The target is a bacterial cupin domain protein: MIIDFNQIEEVRIDGFKGGRGELLTRNFVDACNKIMYSILKPGASSGFHTHVCNSEIIYIVSGIATFHYDDHVETATAGQVHYCPMGHSHYMENDTTENLVYFAVVPEHH

The starting binder is a nanobody, numbered sequentially along its chain: QVQLVESGGGLVQAGGSLRLSCAASGRTFSIKAMAWFRRAPGKEREFVAAIRWEGGSTYYTDSVKGRFTISRDHAKNTVSLQMNSLRPEDTAVYYCAALVENPAYGDDYLSWGQGTRVTVSA

Backbone model:
Amino acid sequence: MIIDFNQIEEVRIDGFKGGRGELLTRNFVDACNKIMYSILKPGASSGFHTHVCNSEIIYIVSGIATFHYDDHVETATAGQVHYCPMGHSHYMENDTTENLVYFAVVPEHH
Amino acid sequence: QVQLVESGGGLVQAGGSLRLSCAASGRTFSIKAMAWFRRAPGKEREFVAAIRWEGGSTYYTDSVKGRFTISRDHAKNTVSLQMNSLRPEDTAVYYCAALVENPAYGDDYLSWGQGTRVTVSA
Repeated sequence: MIIDFNQIEEVRIDGFKGGRGELLTRNFVDACNKIMYSILKPGASSGFHTHVCNSEIIYIVSGIATFHYDDHVETATAGQVHYCPMGHSHYMENDTTENLVYFAVVPEHH
Repeated sequence: QVQLVESGGGLVQAGGSLRLSCAASGRTFSIKAMAWFRRAPGKEREFVAAIRWEGGSTYYTDSVKGRFTISRDHAKNTVSLQMNSLRPEDTAVYYCAALVENPAYGDDYLSWGQGTRVTVSA
């Protein structure tokens, strides 16, 4: 199957997972995966959260992401992937003046 | 909101056993999974075990496989952790966590208990 994000309604979320600012997201969700194309606005962040029975894979399309991953801080730019395995915690932050555009998958571990 | 209360912690000798329990209240129909984490003195919180609320699939960190068993009771909205063959290295505060479905915009979140202390003496 082909997922065309242009056919999916964009949803605006303030304070995604307890973070700050605005996330624009287009999601395809089934029993196995949440598949997302998202824009994290300048100065926005997700909230710190822990993956249980799933993980998260975030590919950066454009912009600079700052990840707080467990007790570390790391950055990713276009073409790079941040991977949060099951049992680990993270949040993502856009500390820049430009949009952060990313593709993400949350696979469920059955 | 989901509220979690742990119990069953205490002092036990190495090689002994304890059973931890965690009771969930509030919007419990939204629970997708429950888990145990632990924090040893001077260390970060680490994953111990998880169980899916439907289907009952279980996951364990390597250091507890074969010694710990996670189980659930739907009628009581509880998760339990049977801890056998305990070692001094298992000494920690044990935290219950519930993965709760977010009905708005599809993102799940964790609710945490206050923790219960387990001390394993040599």

Every structure and binding effect described here is computed, not measured.

With p.Arg52Ile in CDR2 and p.Asp107Ile in CDR3, the nanobody ends up with worse predicted binding than its parent, the starting design. Both changes replace a charged side chain with a branched hydrophobic one. Neither design can be placed reliably on the target, so no contact explains the loss.

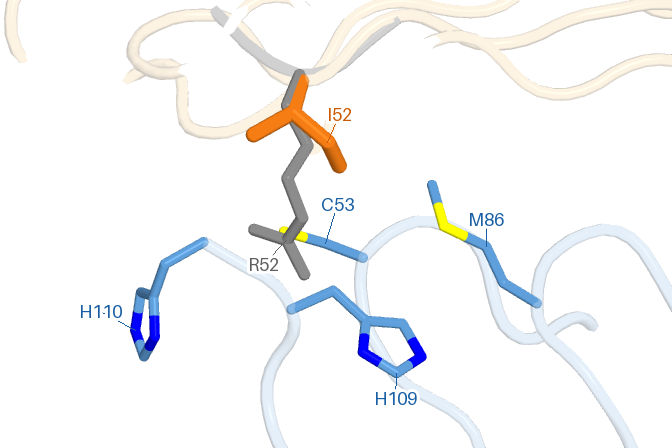
The p.Arg52Ile site near target Cys53, Met86, His109 and His110, with the parent laid onto the mutant's pose, the old side chain in gray, the new in orange and target residues in blue. Each close-up shows one of several predicted models, with close polar atoms joined by dashes; the description keeps to bonds found in a majority of the models.

For p.Ala33Trp in CDR1 combined with p.Arg52Thr, computed binding is lower. The pair adds a bulky ring and removes a positive charge, but the pose remains uncertain and either change could be responsible.

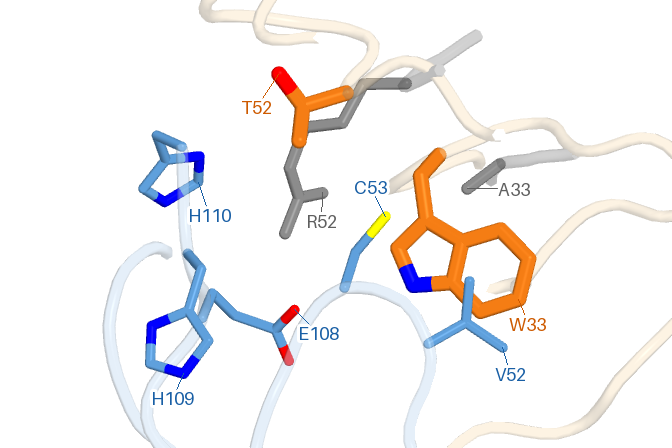
The p.Ala33Trp and p.Arg52Thr sites, with target Val52, Cys53, Glu108, His109 and His110.

A mutant carrying p.Ala33Val and, in CDR2, p.Ala50Tyr is predicted to bind about as strongly as the parent. Enlarging both alanines still yields no dependable pose, and neither change is kept.

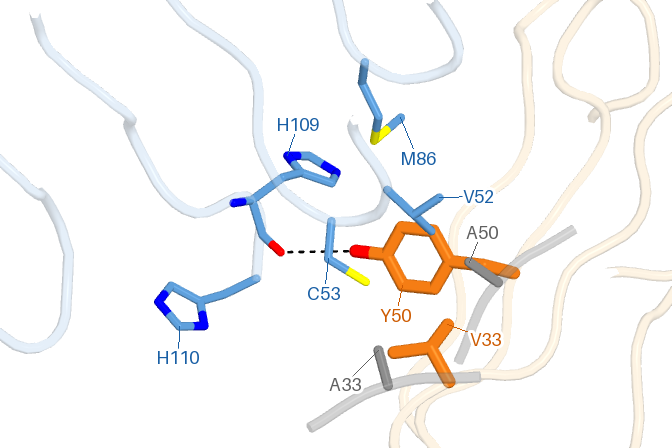
The p.Ala33Val and p.Ala50Tyr sites, with target Val52, Cys53, Met86, His109 and His110.

As for p.Ser57Asn in CDR2, the nanobody is expected to bind about as well as before. Asparagine offers a longer polar side chain, but the complex is too poorly defined to assign it a partner. Serine stays.

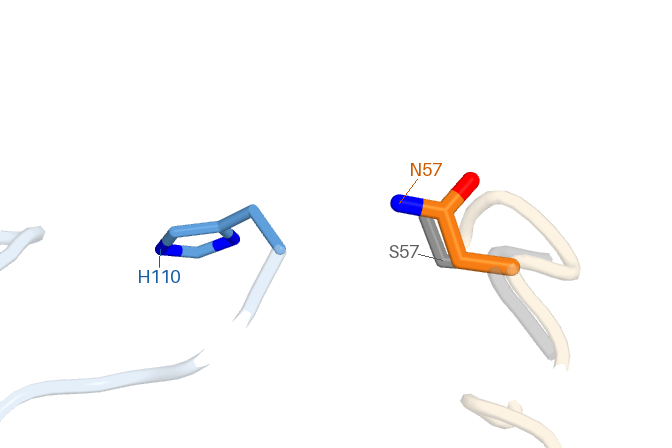
The p.Ser57Asn change beside target His110.

For p.Ser57Met, modelled binding is steady. A flexible hydrophobic side chain does no more to settle the pose than the amide does, and the starting design remains the parent.

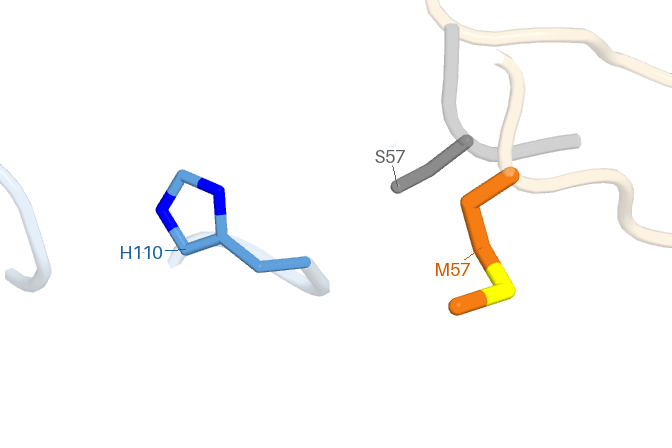
The p.Ser57Met change beside target His110.

The p.Arg52His mutant is computed to bind about as strongly as the parent. Histidine is shorter than arginine and mostly uncharged, though still able to form hydrogen bonds. With the pose unresolved, the contacts of the two cannot be compared, and arginine is retained.

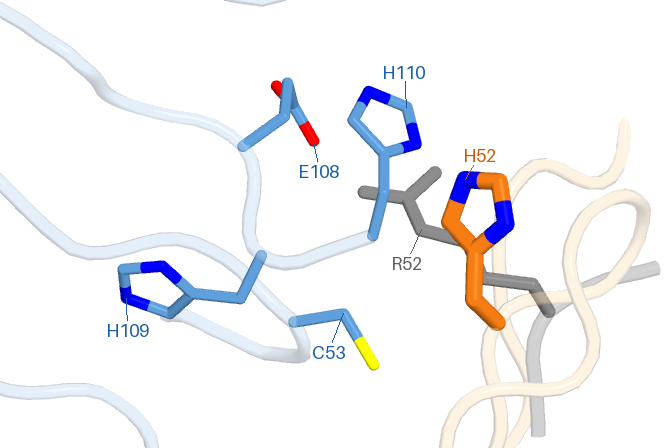
The p.Arg52His change, with target Cys53, Glu108, His109 and His110.

With p.Tyr109Glu in CDR3, the nanobody ends up with better predicted binding. The parent has no reliable placement against the target, and the mutant's Glu109 makes no consistent contact with it, so direct interactions do not explain the gain. Exchanging an aromatic ring for a carboxylate may instead alter how the loop sits. The change is carried forward, and this mutant becomes the parent.

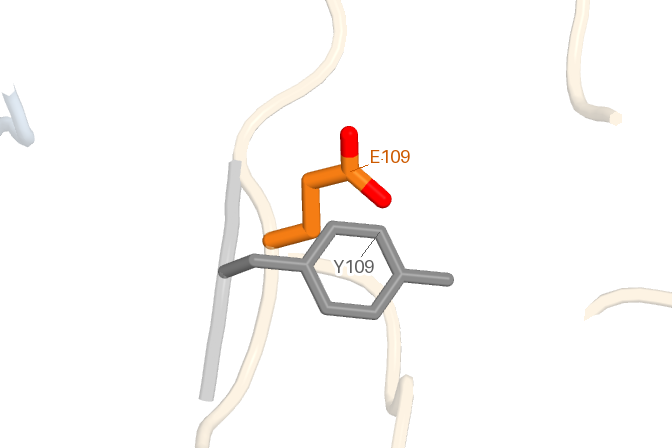
The p.Tyr109Glu change, with no target residue near enough to be drawn.

For p.Ser57Asn on this new parent, computed binding is steady. Nanobody Ser57 only grazes target His110, whereas the longer asparagine rests against it. The closer fit is apparently worth little by itself, and the change is not kept.

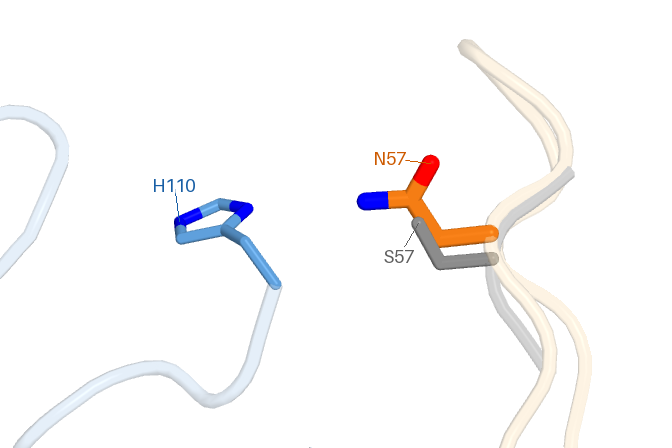
The p.Ser57Asn change next to target His110.

The CDR3 mutant p.Leu110Val is predicted to bind more strongly than the parent. Nanobody Leu110 lies against target Thr50 and Val52, while the shorter valine reaches only Val52. Contacts also shift elsewhere. Nanobody Lys32 gains a salt bridge with target Glu108, and nanobody Ala33 and Leu99 settle against target Cys53 and Val52, respectively. In exchange, nanobody Arg52 loses its hydrogen bond to the backbone of target His109, and nanobody Tyr105 loses its hydrogen bonds to the backbone of target Lys17. A smaller side chain may let the nanobody sit more closely around the target loop bearing Val52 and Cys53. Val110 joins Glu109 in the parent.

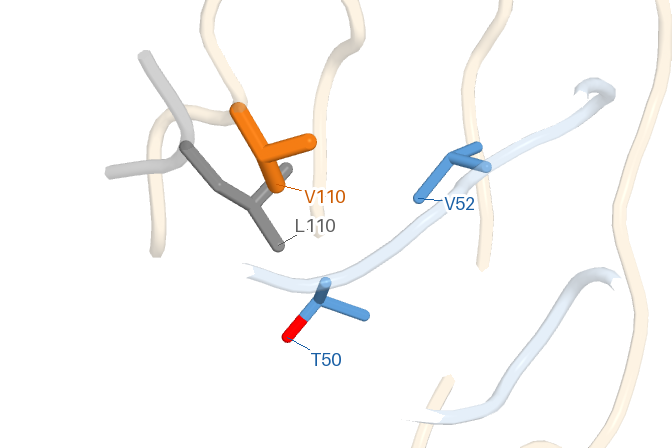
The p.Leu110Val change, with target Thr50 and Val52.

As for p.Leu99Ile in CDR3, the nanobody is expected to bind worse. Both isomers touch target Val52, but with isoleucine, nanobody Ala33 parts from target Cys53 and nanobody Val110 from target Val52. New hydrogen bonds, from nanobody Arg52 to the backbone of target His109 and from nanobody Asp108 to target Asn54, evidently do not compensate. Isoleucine branches closer to the backbone and may be harder to accommodate without disturbing the packing around it. Leucine stays.

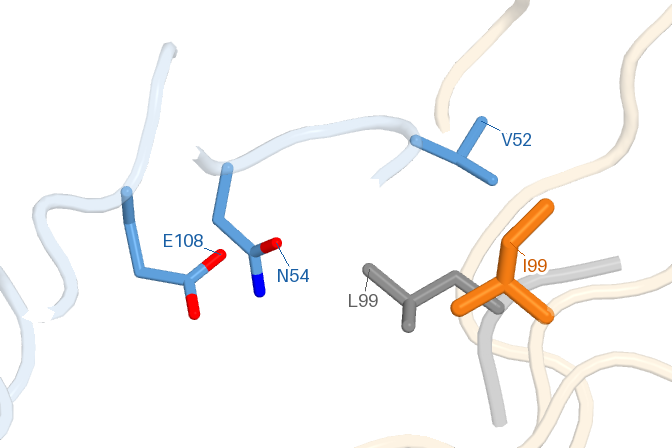
The p.Leu99Ile change, with target Val52, Asn54 and Glu108.

For p.Tyr105His in CDR3, modelled binding is about level with the parent's. The tyrosine ring leans on target Val11, whereas histidine only brushes target Lys34. Nearby, target Lys17 trades its salt bridge with nanobody Asp107 for a hydrogen bond with the backbone of nanobody Asp108. This part of the loop seems able to rearrange at little cost, and the parent keeps its tyrosine.

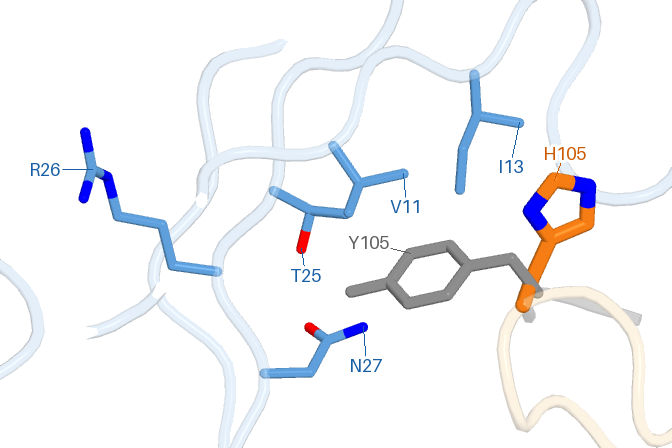
The p.Tyr105His change, with target Val11, Ile13, Thr25, Arg26 and Asn27.

The p.Val110Asp mutant is computed to bind more weakly than the parent. Valine makes a hydrophobic contact with target Val52. Aspartate gives this up, lying against target Thr50 and hydrogen bonding to its backbone. The new bond probably does not repay the lost contact and the cost of drawing a carboxylate out of water beside a nonpolar side chain. Valine is retained.

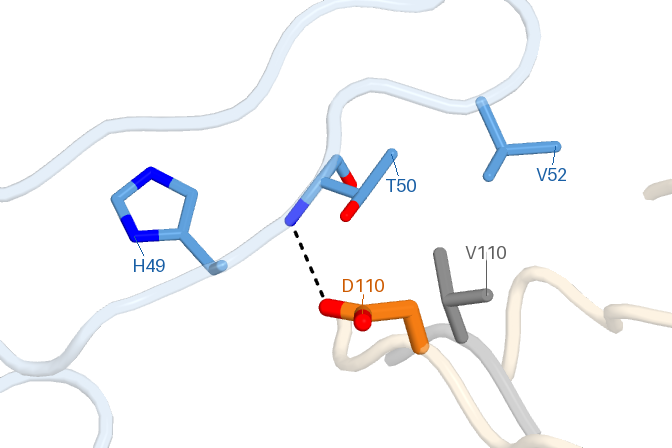
The p.Val110Asp change, with target His49, Thr50 and Val52.

With p.Tyr59Lys in CDR2 and p.Asp107Glu in CDR3, the nanobody ends up with far worse predicted binding. Its Tyr59 covers target Cys53, Met86 and His109 and hydrogen bonds to the backbone of target His109 and His110. Lysine keeps some of this but loses the Cys53 contact and the bond to His109. Nanobody Asp107 forms salt bridges with target Lys17 and Lys34, whereas the longer glutamate keeps only the bridge to Lys34 and lies along target Phe16 and Lys17. The losses spread further, as nanobody Lys32, Ala33 and Tyr105 let go of target Glu108, Cys53 and Val11, respectively. A flexible, charged chain may be a poor substitute for the flat ring, and the longer acid may fit less well between the lysines, but the two effects cannot be separated. Neither change is kept.

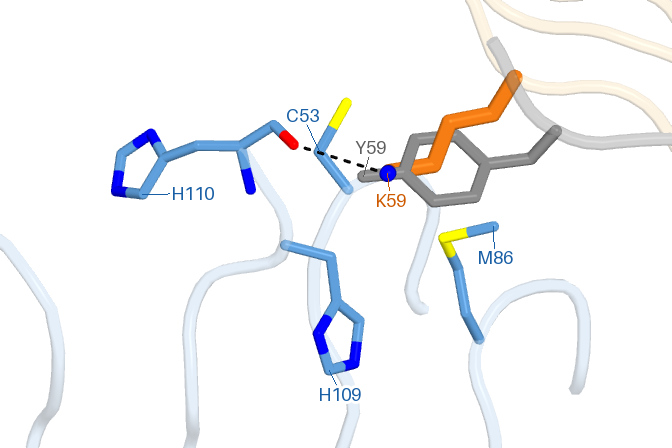
The p.Tyr59Lys site, with target Cys53, Met86, His109 and His110.

For p.Ser57Gly, predicted binding is lower. Serine and glycine both make only glancing contact with target His110, so the contacts do not account for the difference. Glycine may leave CDR2 more flexible and costlier to hold in place. The parent is unchanged.

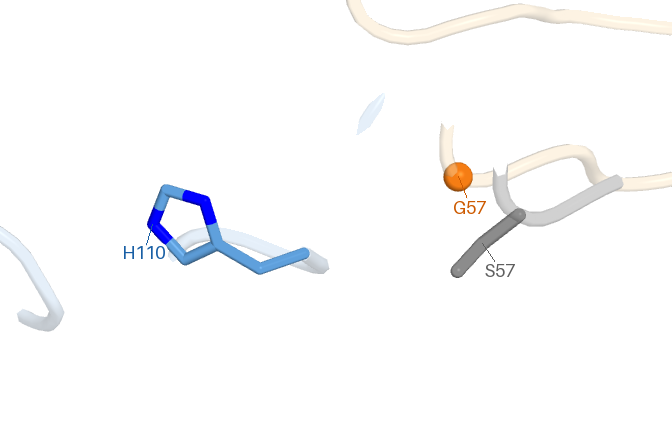
The p.Ser57Gly change beside target His110.

A mutant combining p.Ser57Asn and p.Leu99Met is predicted to bind far more strongly than the parent. Where serine scarcely reaches target His110, asparagine rests on it and hydrogen bonds to its backbone. Where leucine meets only target Val52, methionine extends across target Val52, Cys53, Asn54 and Glu108. Nanobody Arg52 also gains a hydrogen bond to the backbone of target His109, while nanobody Tyr59 loses both its bond and its packing with that residue. The unbranched, flexible methionine plausibly follows the surface of the target loop better than leucine or isoleucine can. The neutral results for p.Ser57Asn on earlier parents point to methionine or to the combination, but p.Leu99Met is not tested alone. Both changes are carried forward.

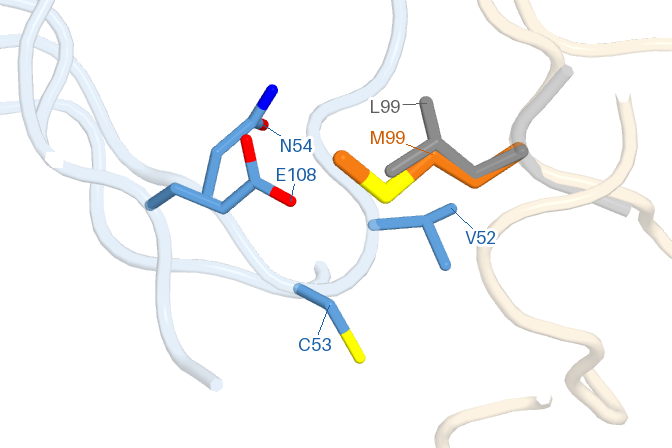
The p.Leu99Met site, with target Val52, Cys53, Asn54 and Glu108.

As for p.Ala33Phe, the nanobody is expected to bind far worse. In the parent, the methyl group of Ala33 sits directly against target Cys53, and with phenylalanine the complex no longer has a dependable pose. There is probably no room for a ring in this binding arrangement. Alanine stays.

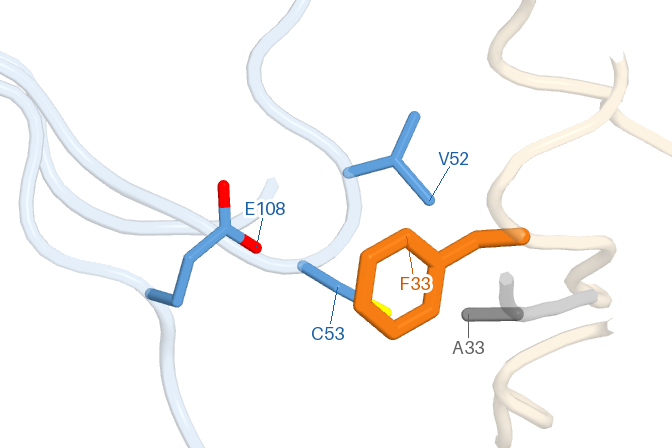
The p.Ala33Phe change, with target Val52, Cys53 and Glu108.

The best design overall carries p.Ser57Asn, p.Leu99Met, p.Tyr109Glu and p.Leu110Val. It is predicted to bind far better than the starting nanobody, and its interface is modelled with confidence. Its sequence is: QVQLVESGGGLVQAGGSLRLSCAASGRTFSIKAMAWFRRAPGKEREFVAAIRWEGGNTYYTDSVKGRFTISRDHAKNTVSLQMNSLRPEDTAVYYCAAMVENPAYGDDEVSWGQGTRVTVSA

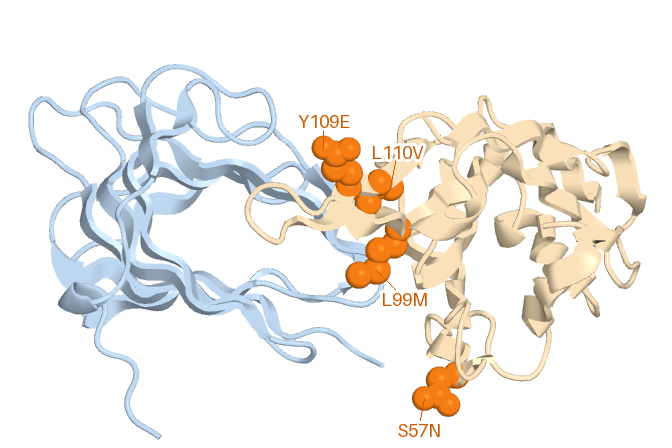
The whole final complex, with the target in pale blue, the nanobody in pale orange and the side chains that differ from the start as orange spheres.

Against this target, the predictions favor close, largely hydrophobic packing around the loop bearing Val52, Cys53 and Asn54. On the nanobody, this means a small alanine at position 33, a long, unbranched methionine at 99 and a compact valine at 110. Framework aromatics extend the patch, with Phe37 on target Thr50, Val52 and Gly87, Phe47 on target Met86 and Gly87, and Trp112 on target Thr50.

Around that core, the models favor side chains that can pair with the target's charges and backbone. Nanobody Lys32 and Arg52 form salt bridges with target Glu108, and Arg52 also hydrogen bonds to the backbone of target His109. Nanobody Asn57, favored in combination with Met99, bonds to the backbone of target His110, as does nanobody Tyr59, whose ring lies on target Cys53 and Met86. In CDR3, Asp107 pairs with target Lys34, and Tyr105 rests on target Val11 and Ile13, although histidine is tolerated there. Glutamate is preferred to tyrosine at nanobody position 109 despite having no steady partner.

The predictions disfavor a large aromatic residue at nanobody position 33, glycine at 57, isoleucine at 99 and aspartate at 110. Lysine at 59 with glutamate at 107 is strongly disfavored as a pair, and the double mutants with isoleucine or threonine at 52 also fare worse. Where a change gains hydrogen bonds at the expense of packing on target Val52 or Cys53, predicted binding falls.